Tuning a minibinder against an archaeal winged helix domain

The target is an ArnR1-like winged helix-turn-helix domain-containing protein from Archaeoglobus.

Target sequence: MRKSRMEIIFEILKNVEDGIGAKTRLMYASNLDWRNFSRYISFLEEEGFVVCSGDSYKLTEKGKLLLQKMREVAELFSSQAALKI

Starting minibinder: DEDEKEFLIALLELLKKLEKEGPNIKEVDEEFDEIEKKNFGSEFFKKLLKIFRDMVREAVLFDEKNGKKESAKSSIMIALEILEYAEDNYFQ

Every structure and outcome here is a computer prediction, with nothing measured in the lab.

Q: What happens on changing the binder's phenylalanine 44 to tyrosine and glutamate 58 to arginine?

A: Computed binding goes down, so the starting design remains the reference, the best design so far. Phe44 rests against target Leu76, Phe77 and Gln80, whereas Tyr44 keeps only Leu76. Arg58 meets target Leu65 as the glutamate does. The added hydroxyl may suit this greasy patch poorly, though either mutation could be responsible.

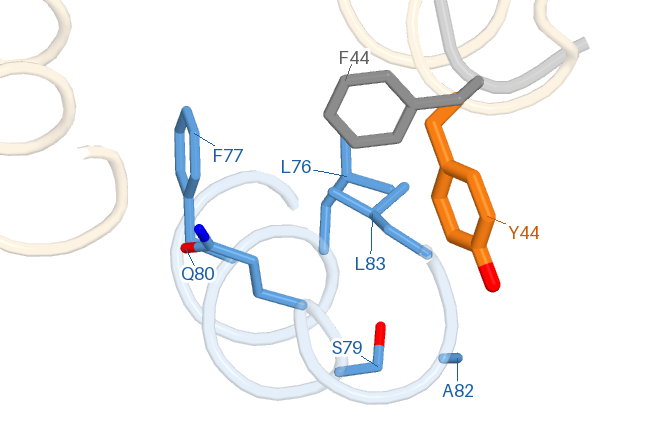
Phenylalanine 44 to tyrosine near target Leu76, Phe77 and Gln80, with the old side chain gray, the new one orange and target residues blue. The close-ups each come from a single predicted structure, whose polar contacts are dashed; the description keeps to bonds found in a majority of the models.

Q: What about aspartate 1 to glutamate, glutamate 58 to methionine and tyrosine 85 to lysine?

A: Predicted binding is reduced. Tyr85, on the binder's fourth helix, covers target Ser4, Met6 and Glu7 and hydrogen bonds to Glu7. Lys85 makes a salt bridge there but gives up Ser4. Met58 adds target Lys62, and Glu1 makes no lasting contact. The binder's Ser71 and Ser74 also lose hydrogen bonds, so the new charge pair may not repay what goes missing.

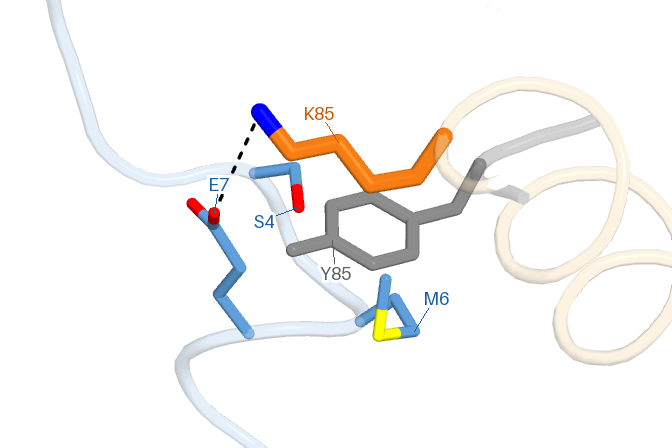
Tyrosine 85 to lysine beside target Ser4, Met6 and Glu7.

Q: How do methionine 55 to glutamine and phenylalanine 91 to glutamine fare?

A: The calculation disfavors them, and the binder can no longer be placed reliably. In the reference, Met55 on the third helix leans on target Lys69, while Phe91 only grazes target Lys84. Both swaps make a hydrophobic residue polar, which could cost packing at the interface or within the binder.

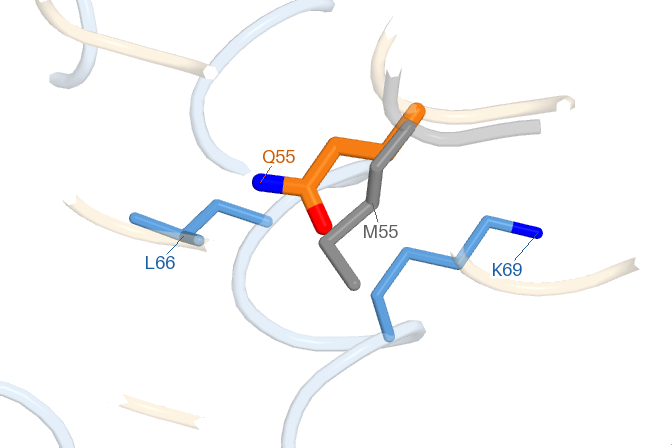
Methionine 55 to glutamine near target Leu66 and Lys69.

Q: What comes of phenylalanine 44 to methionine, glutamate 58 to tyrosine and glutamate 81 to glutamine?

A: This is a predicted loss. Met44 and Tyr58 keep their predecessors' target partners. The binder's Glu81, however, trades its salt bridge with target Arg5 for a neutral hydrogen bond. Losing that charge is a plausible cause, though it is not tested alone.

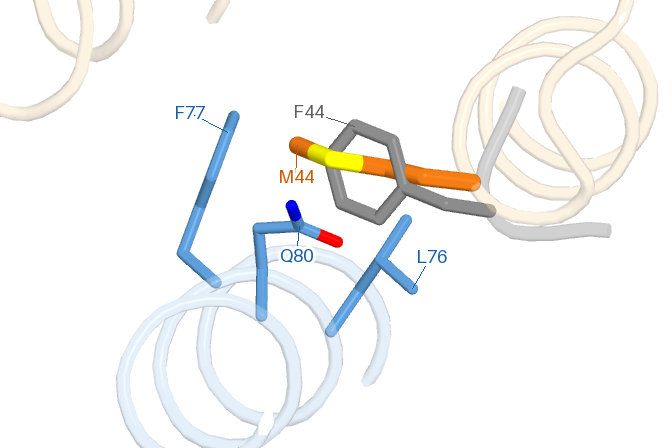
Phenylalanine 44 to methionine against target Leu76, Phe77 and Gln80.

Q: And lysine 47 to valine with tyrosine 90 to serine?

A: Predicted binding is essentially unchanged, and the reference stays. Val47 touches target Leu76 just as the lysine does. Ser90 still meets target Phe77 but lacks the tyrosine's hydrogen bond to target Gln80, suggesting that this bond contributes little.

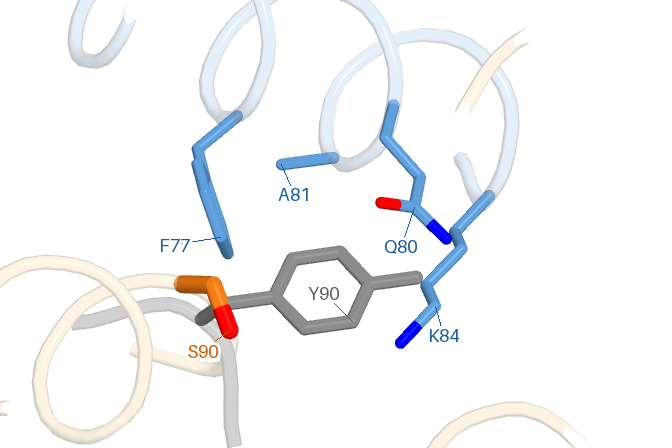
Tyrosine 90 to serine near target Phe77 and Gln80.

Q: What follows from phenylalanine 44 to tryptophan and leucine 48 to glutamate?

A: Computed binding goes down sharply, leaving no trustworthy model of the complex. The binder's Phe44 and Leu48 both cover target Leu76 and Phe77. A bulkier ring might crowd that patch, and a carboxylate would shed water there without a compensating partner.

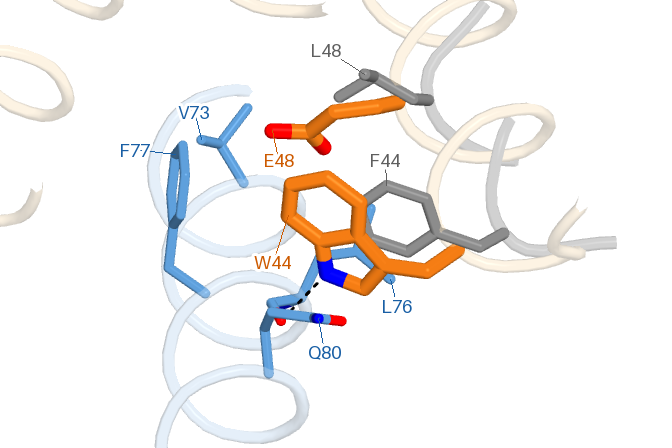
Phenylalanine 44 to tryptophan and leucine 48 to glutamate near target Val73, Leu76 and Phe77.

Q: How does the design respond to leucine 48 to glutamine and isoleucine 78 to valine?

A: The predicted loss is large, and the binder's placement is again uncertain. Gln48 is uncharged but still polar, and the shorter Val78 may underfill the space Ile78 occupies against target Phe43, Phe49 and Leu66. Both variants with a polar residue 48 do badly, hinting that it needs to be hydrophobic, although each carries another mutation.

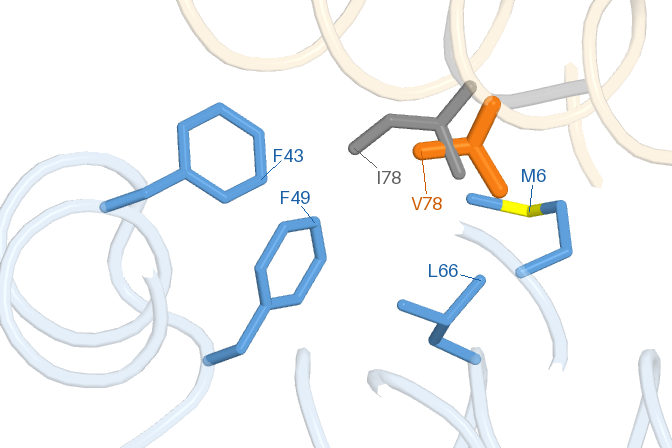
Isoleucine 78 to valine near target Phe43, Phe49 and Leu66, with the variant laid onto the earlier design's pose.

Q: What is the effect of isoleucine 82 to lysine and tyrosine 85 to tryptophan?

A: The pair is strongly disfavored by the calculation, which finds no dependable docking arrangement. The binder's Ile82 sits against target Met70 and Val73, an oily spot where a charge is probably costly. Trp85 also lacks the hydroxyl that tyrosine can offer target Glu7.

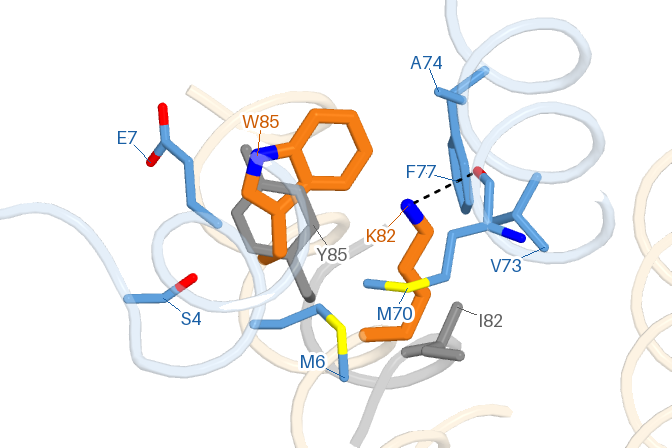
Isoleucine 82 to lysine and tyrosine 85 to tryptophan near target Met6, Glu7, Met70 and Val73.

Q: What do alanine 59 to methionine and tyrosine 90 to phenylalanine do?

A: Computed binding goes up substantially, and this variant becomes the reference. Ala59 has no regular contact with the target, but the longer Met59 reaches its Phe49 and Lys62. Phe90 drops the hydrogen bond to target Gln80 and lies against Phe77 and Ala81. The binder's Phe62 now meets target Glu61, and its Asp63 forms a salt bridge with target Lys62. A few other contacts fade, but the broader coverage probably outweighs them.

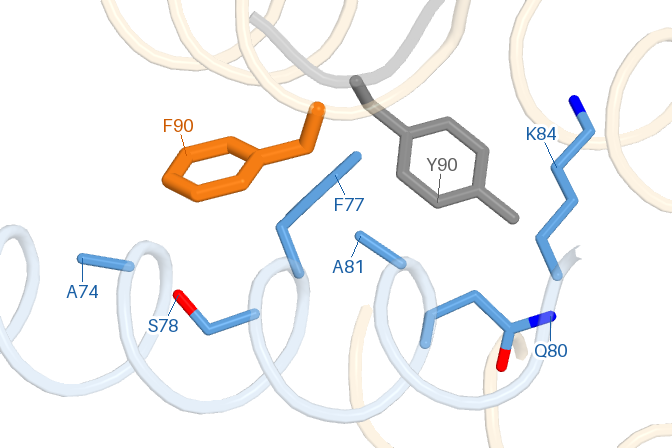
Tyrosine 90 to phenylalanine near target Phe77, Gln80 and Ala81.

Q: What about lysine 26 to glutamate, serine 71 to asparagine and phenylalanine 90 to methionine?

A: These are predicted to be harmless, without displacing the reference. Residue 26 lies away from the interface. Asn71 swaps the serine's hydrogen bond to target Glu47 for one to the backbone of target Glu46. Met90 keeps contact with target Phe77, so a flexible hydrophobic chain seems able to replace the ring.

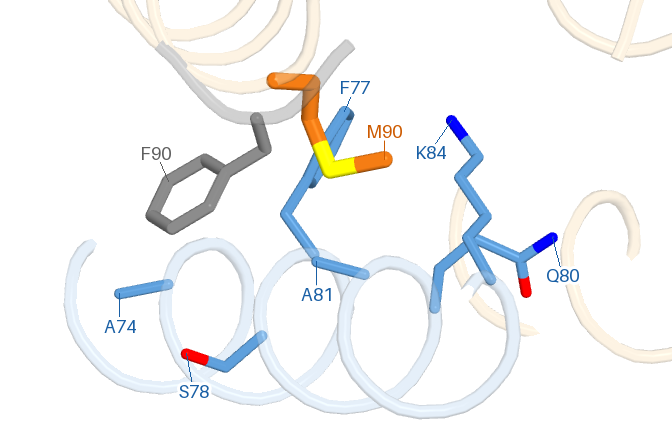
Phenylalanine 90 to methionine near target Phe77 and Gln80.

Q: What results from glutamate 4 to phenylalanine, isoleucine 51 to phenylalanine and methionine 59 to tryptophan?

A: Predicted binding is greatly reduced. Phe4 forfeits a hydrogen bond to target Gln80, and Trp59 leaves target Phe49 and Lys62 for Leu65 and Leu66. Phe51 spreads onto target Lys69 and Val73, but the binder's Asp54 loses its salt bridge with Lys69 and its Leu48 slips off target Leu76. The bulky rings may push their neighbors out of place.

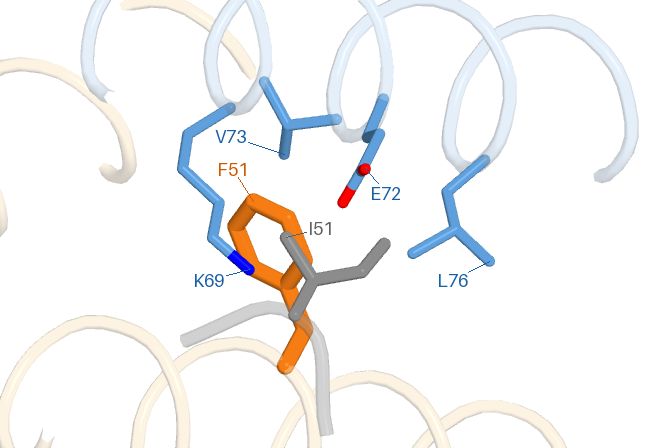
Isoleucine 51 to phenylalanine among target Lys69, Glu72, Val73 and Leu76.

Q: How do phenylalanine 44 to isoleucine, serine 71 to leucine and isoleucine 82 to phenylalanine compare?

A: They bring a predicted gain and are all carried into a new reference. Ile44 keeps the phenylalanine's partners, and Leu71 lies against target Glu47 instead of hydrogen bonding to it. Phe82 holds target Met70 and Val73 while extending to Met6, and the binder's Leu48 and Ile51 both pick up Val73. Fuller hydrophobic packing is a likely explanation, though the credit cannot be divided.

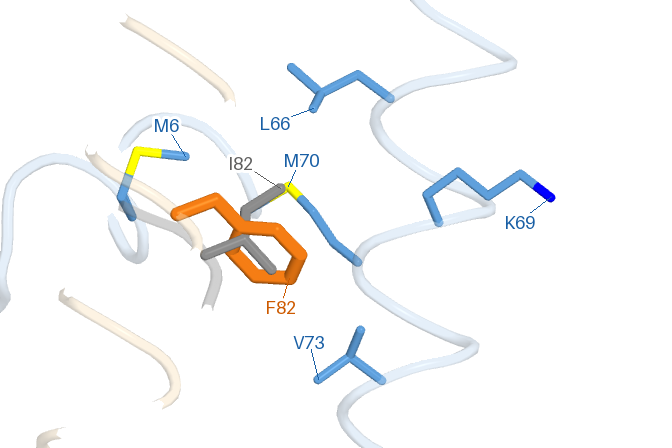
Isoleucine 82 to phenylalanine against target Met6, Met70 and Val73.

Q: What happens with serine 74 to arginine and phenylalanine 90 to aspartate?

A: The combination is predicted to be very harmful. Arg74 turns a hydrogen bond with target Glu47 into a salt bridge, which looks attractive. But Phe90 in this reference covers target Val73, Ala74 and Phe77, and Asp90 retains only Phe77, placing a charge beside a nonpolar surface.

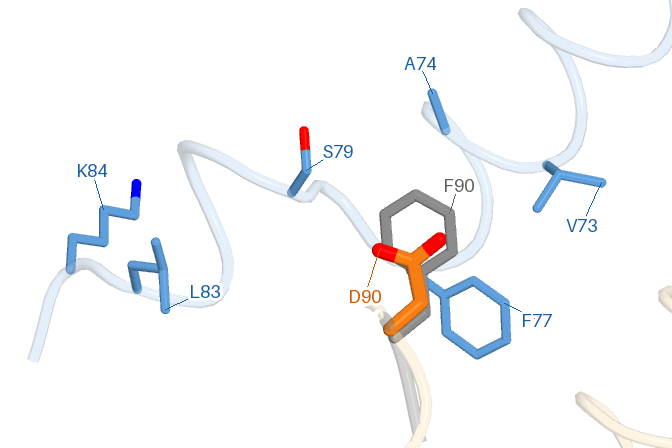
Phenylalanine 90 to aspartate near target Val73, Ala74 and Phe77.

Q: And phenylalanine 62 to asparagine together with phenylalanine 90 to aspartate?

A: Computed binding goes down, though less steeply. The binder's Phe62 spans target Thr60, Glu61 and Lys62, while the smaller Asn62 reaches only Lys62. Asp90 again touches just target Phe77. Appearing in both losses makes the aspartate a likely contributor, and their different sizes suggest the accompanying mutations matter too.

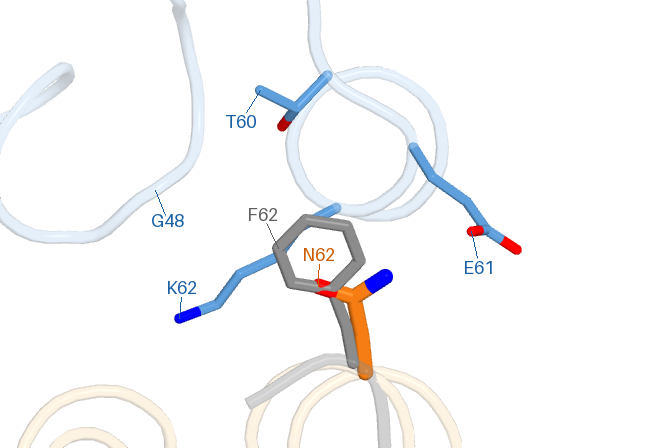
Phenylalanine 62 to asparagine near target Thr60, Glu61 and Lys62.

Q: What comes of methionine 77 to lysine and isoleucine 78 to leucine?

A: Predicted binding is improved, and the reference takes on both mutations. Leu78 keeps target Phe43 and Phe49 and exchanges Leu66 for Met6, so its different branching may fit the pocket better. The binder's residue 77 has no persistent target contact in either form. With its Ile44 and Glu81 also losing some packing, the contacts explain the gain only partly.

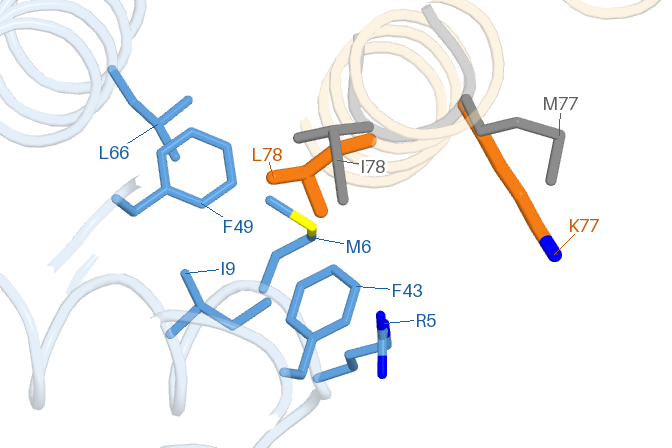
Isoleucine 78 to leucine and methionine 77 to lysine near target Met6, Phe43, Phe49 and Leu66.

Q: What is the effect of glutamate 21 to methionine, isoleucine 25 to proline and alanine 72 to valine?

A: Computed binding holds level, and the reference is kept. None of these binder positions engages the target before or after, which probably explains the result. Proline can disrupt a helix, so this is no assurance about the binder's stability.

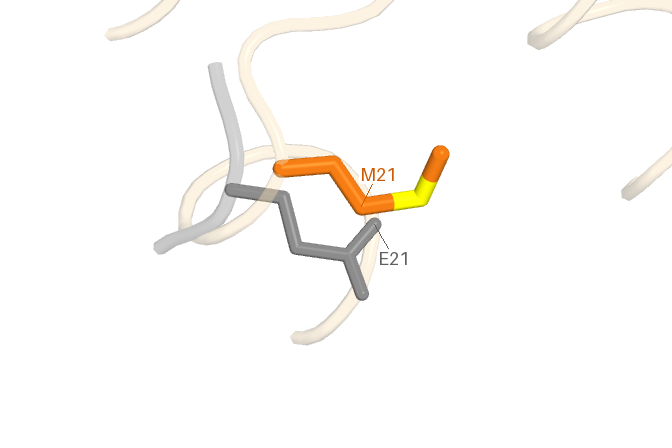
Glutamate 21 to methionine, with no target residue close enough to be drawn.

Q: How about methionine 55 to leucine and glutamate 58 to asparagine?

A: The calculation is indifferent, so neither is adopted. Leu55 adds target Leu65 and Leu66 to the methionine's contact with Lys69, and Asn58 still meets Leu65. Touching more residues need not mean a better predicted interface.

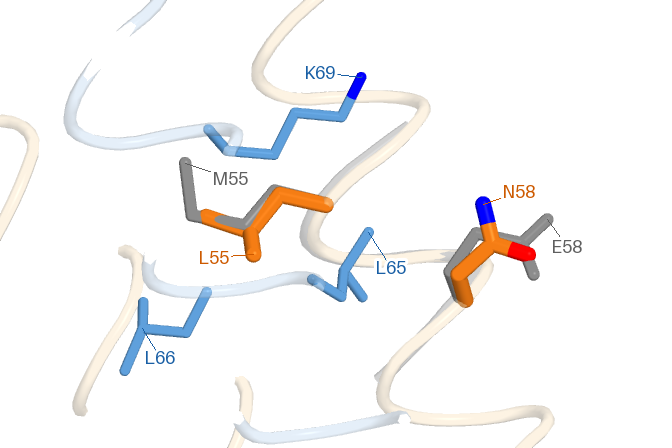
Methionine 55 to leucine and glutamate 58 to asparagine beside target Leu65, Leu66 and Lys69.

Q: What do leucine 78 to tryptophan and glutamate 81 to tryptophan do?

A: They give a large predicted loss. Both rings touch target Met6, Ile9 and Phe43, but the binder shifts position. Its salt bridge to target Arg5 disappears, as does the hydrogen bond from its Tyr85 to target Glu7. The site probably cannot take this much bulk without disturbing those polar pairings.

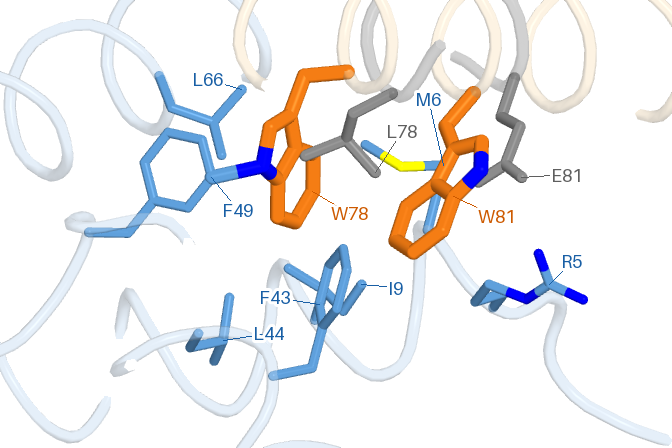
Leucine 78 to tryptophan and glutamate 81 to tryptophan near target Arg5, Met6, Ile9 and Phe43.

Q: What about methionine 55 to leucine with lysine 68 to arginine?

A: Predicted binding is about the same, and the reference stands. Leu55 again reaches target Leu65, Leu66 and Lys69. In a binder loop, Arg68 hydrogen bonds to the backbone of target Glu46, where the lysine has no stable contact. Such an exposed bond competes with water, which may limit its value.

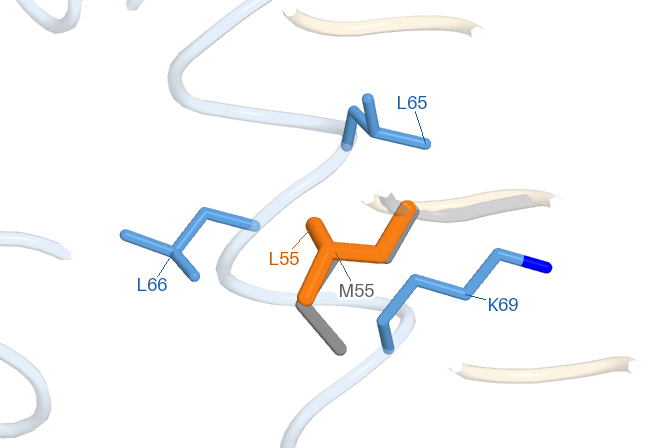
Methionine 55 to leucine against target Leu65, Leu66 and Lys69.

The best design overall is the variant that introduces Lys77 and Leu78, and it also inherits Ile44, Met59, Leu71, Phe82 and Phe90. Its interface is modelled with confidence, and its predicted binding is far better than the starting design's.

Final minibinder: DEDEKEFLIALLELLKKLEKEGPNIKEVDEEFDEIEKKNFGSEIFKKLLKIFRDMVREMVLFDEKNGKKELAKSSIKLALEFLEYAEDNFFQ

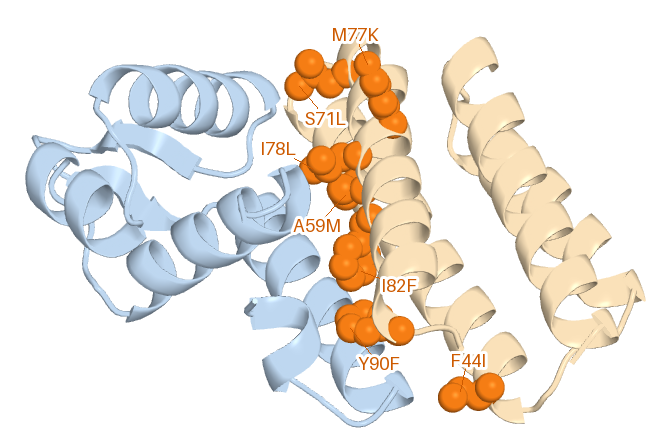
The whole final complex, with the target pale blue, the binder pale orange and side chains that differ from the start as orange spheres.

For this target, the predictions favor well-fitted hydrophobic side chains on the binder's third and fourth helices, though these lessons come from mutations made in combination. Binder Ile44, Leu48 and Ile51 cover the target's Val73, Leu76 and Phe77, joined by phenylalanine at 90, where methionine also seems acceptable. Binder Met59 and Leu78 meet target Phe49, with Leu78 also reaching Met6 and Phe43. Binder Phe82 spans target Met6, Met70 and Val73, and binder Phe62 lies over target Thr60 to Lys62. Position 55 takes methionine or leucine.

Around that core, the favored design pairs acidic residues with the target's basic ones: Asp54 with Lys69, Asp63 with Lys62 and Glu81 with Arg5. The binder's Tyr85 and Ser74 supply hydrogen bonds to target Glu7 and Glu47.

The predictions argue against polar residues at binder position 48, charges at 82 or 90, giving up Glu81 or Tyr85, and crowding the interface with tryptophan. They reward extra contacts mainly when the surrounding fit survives.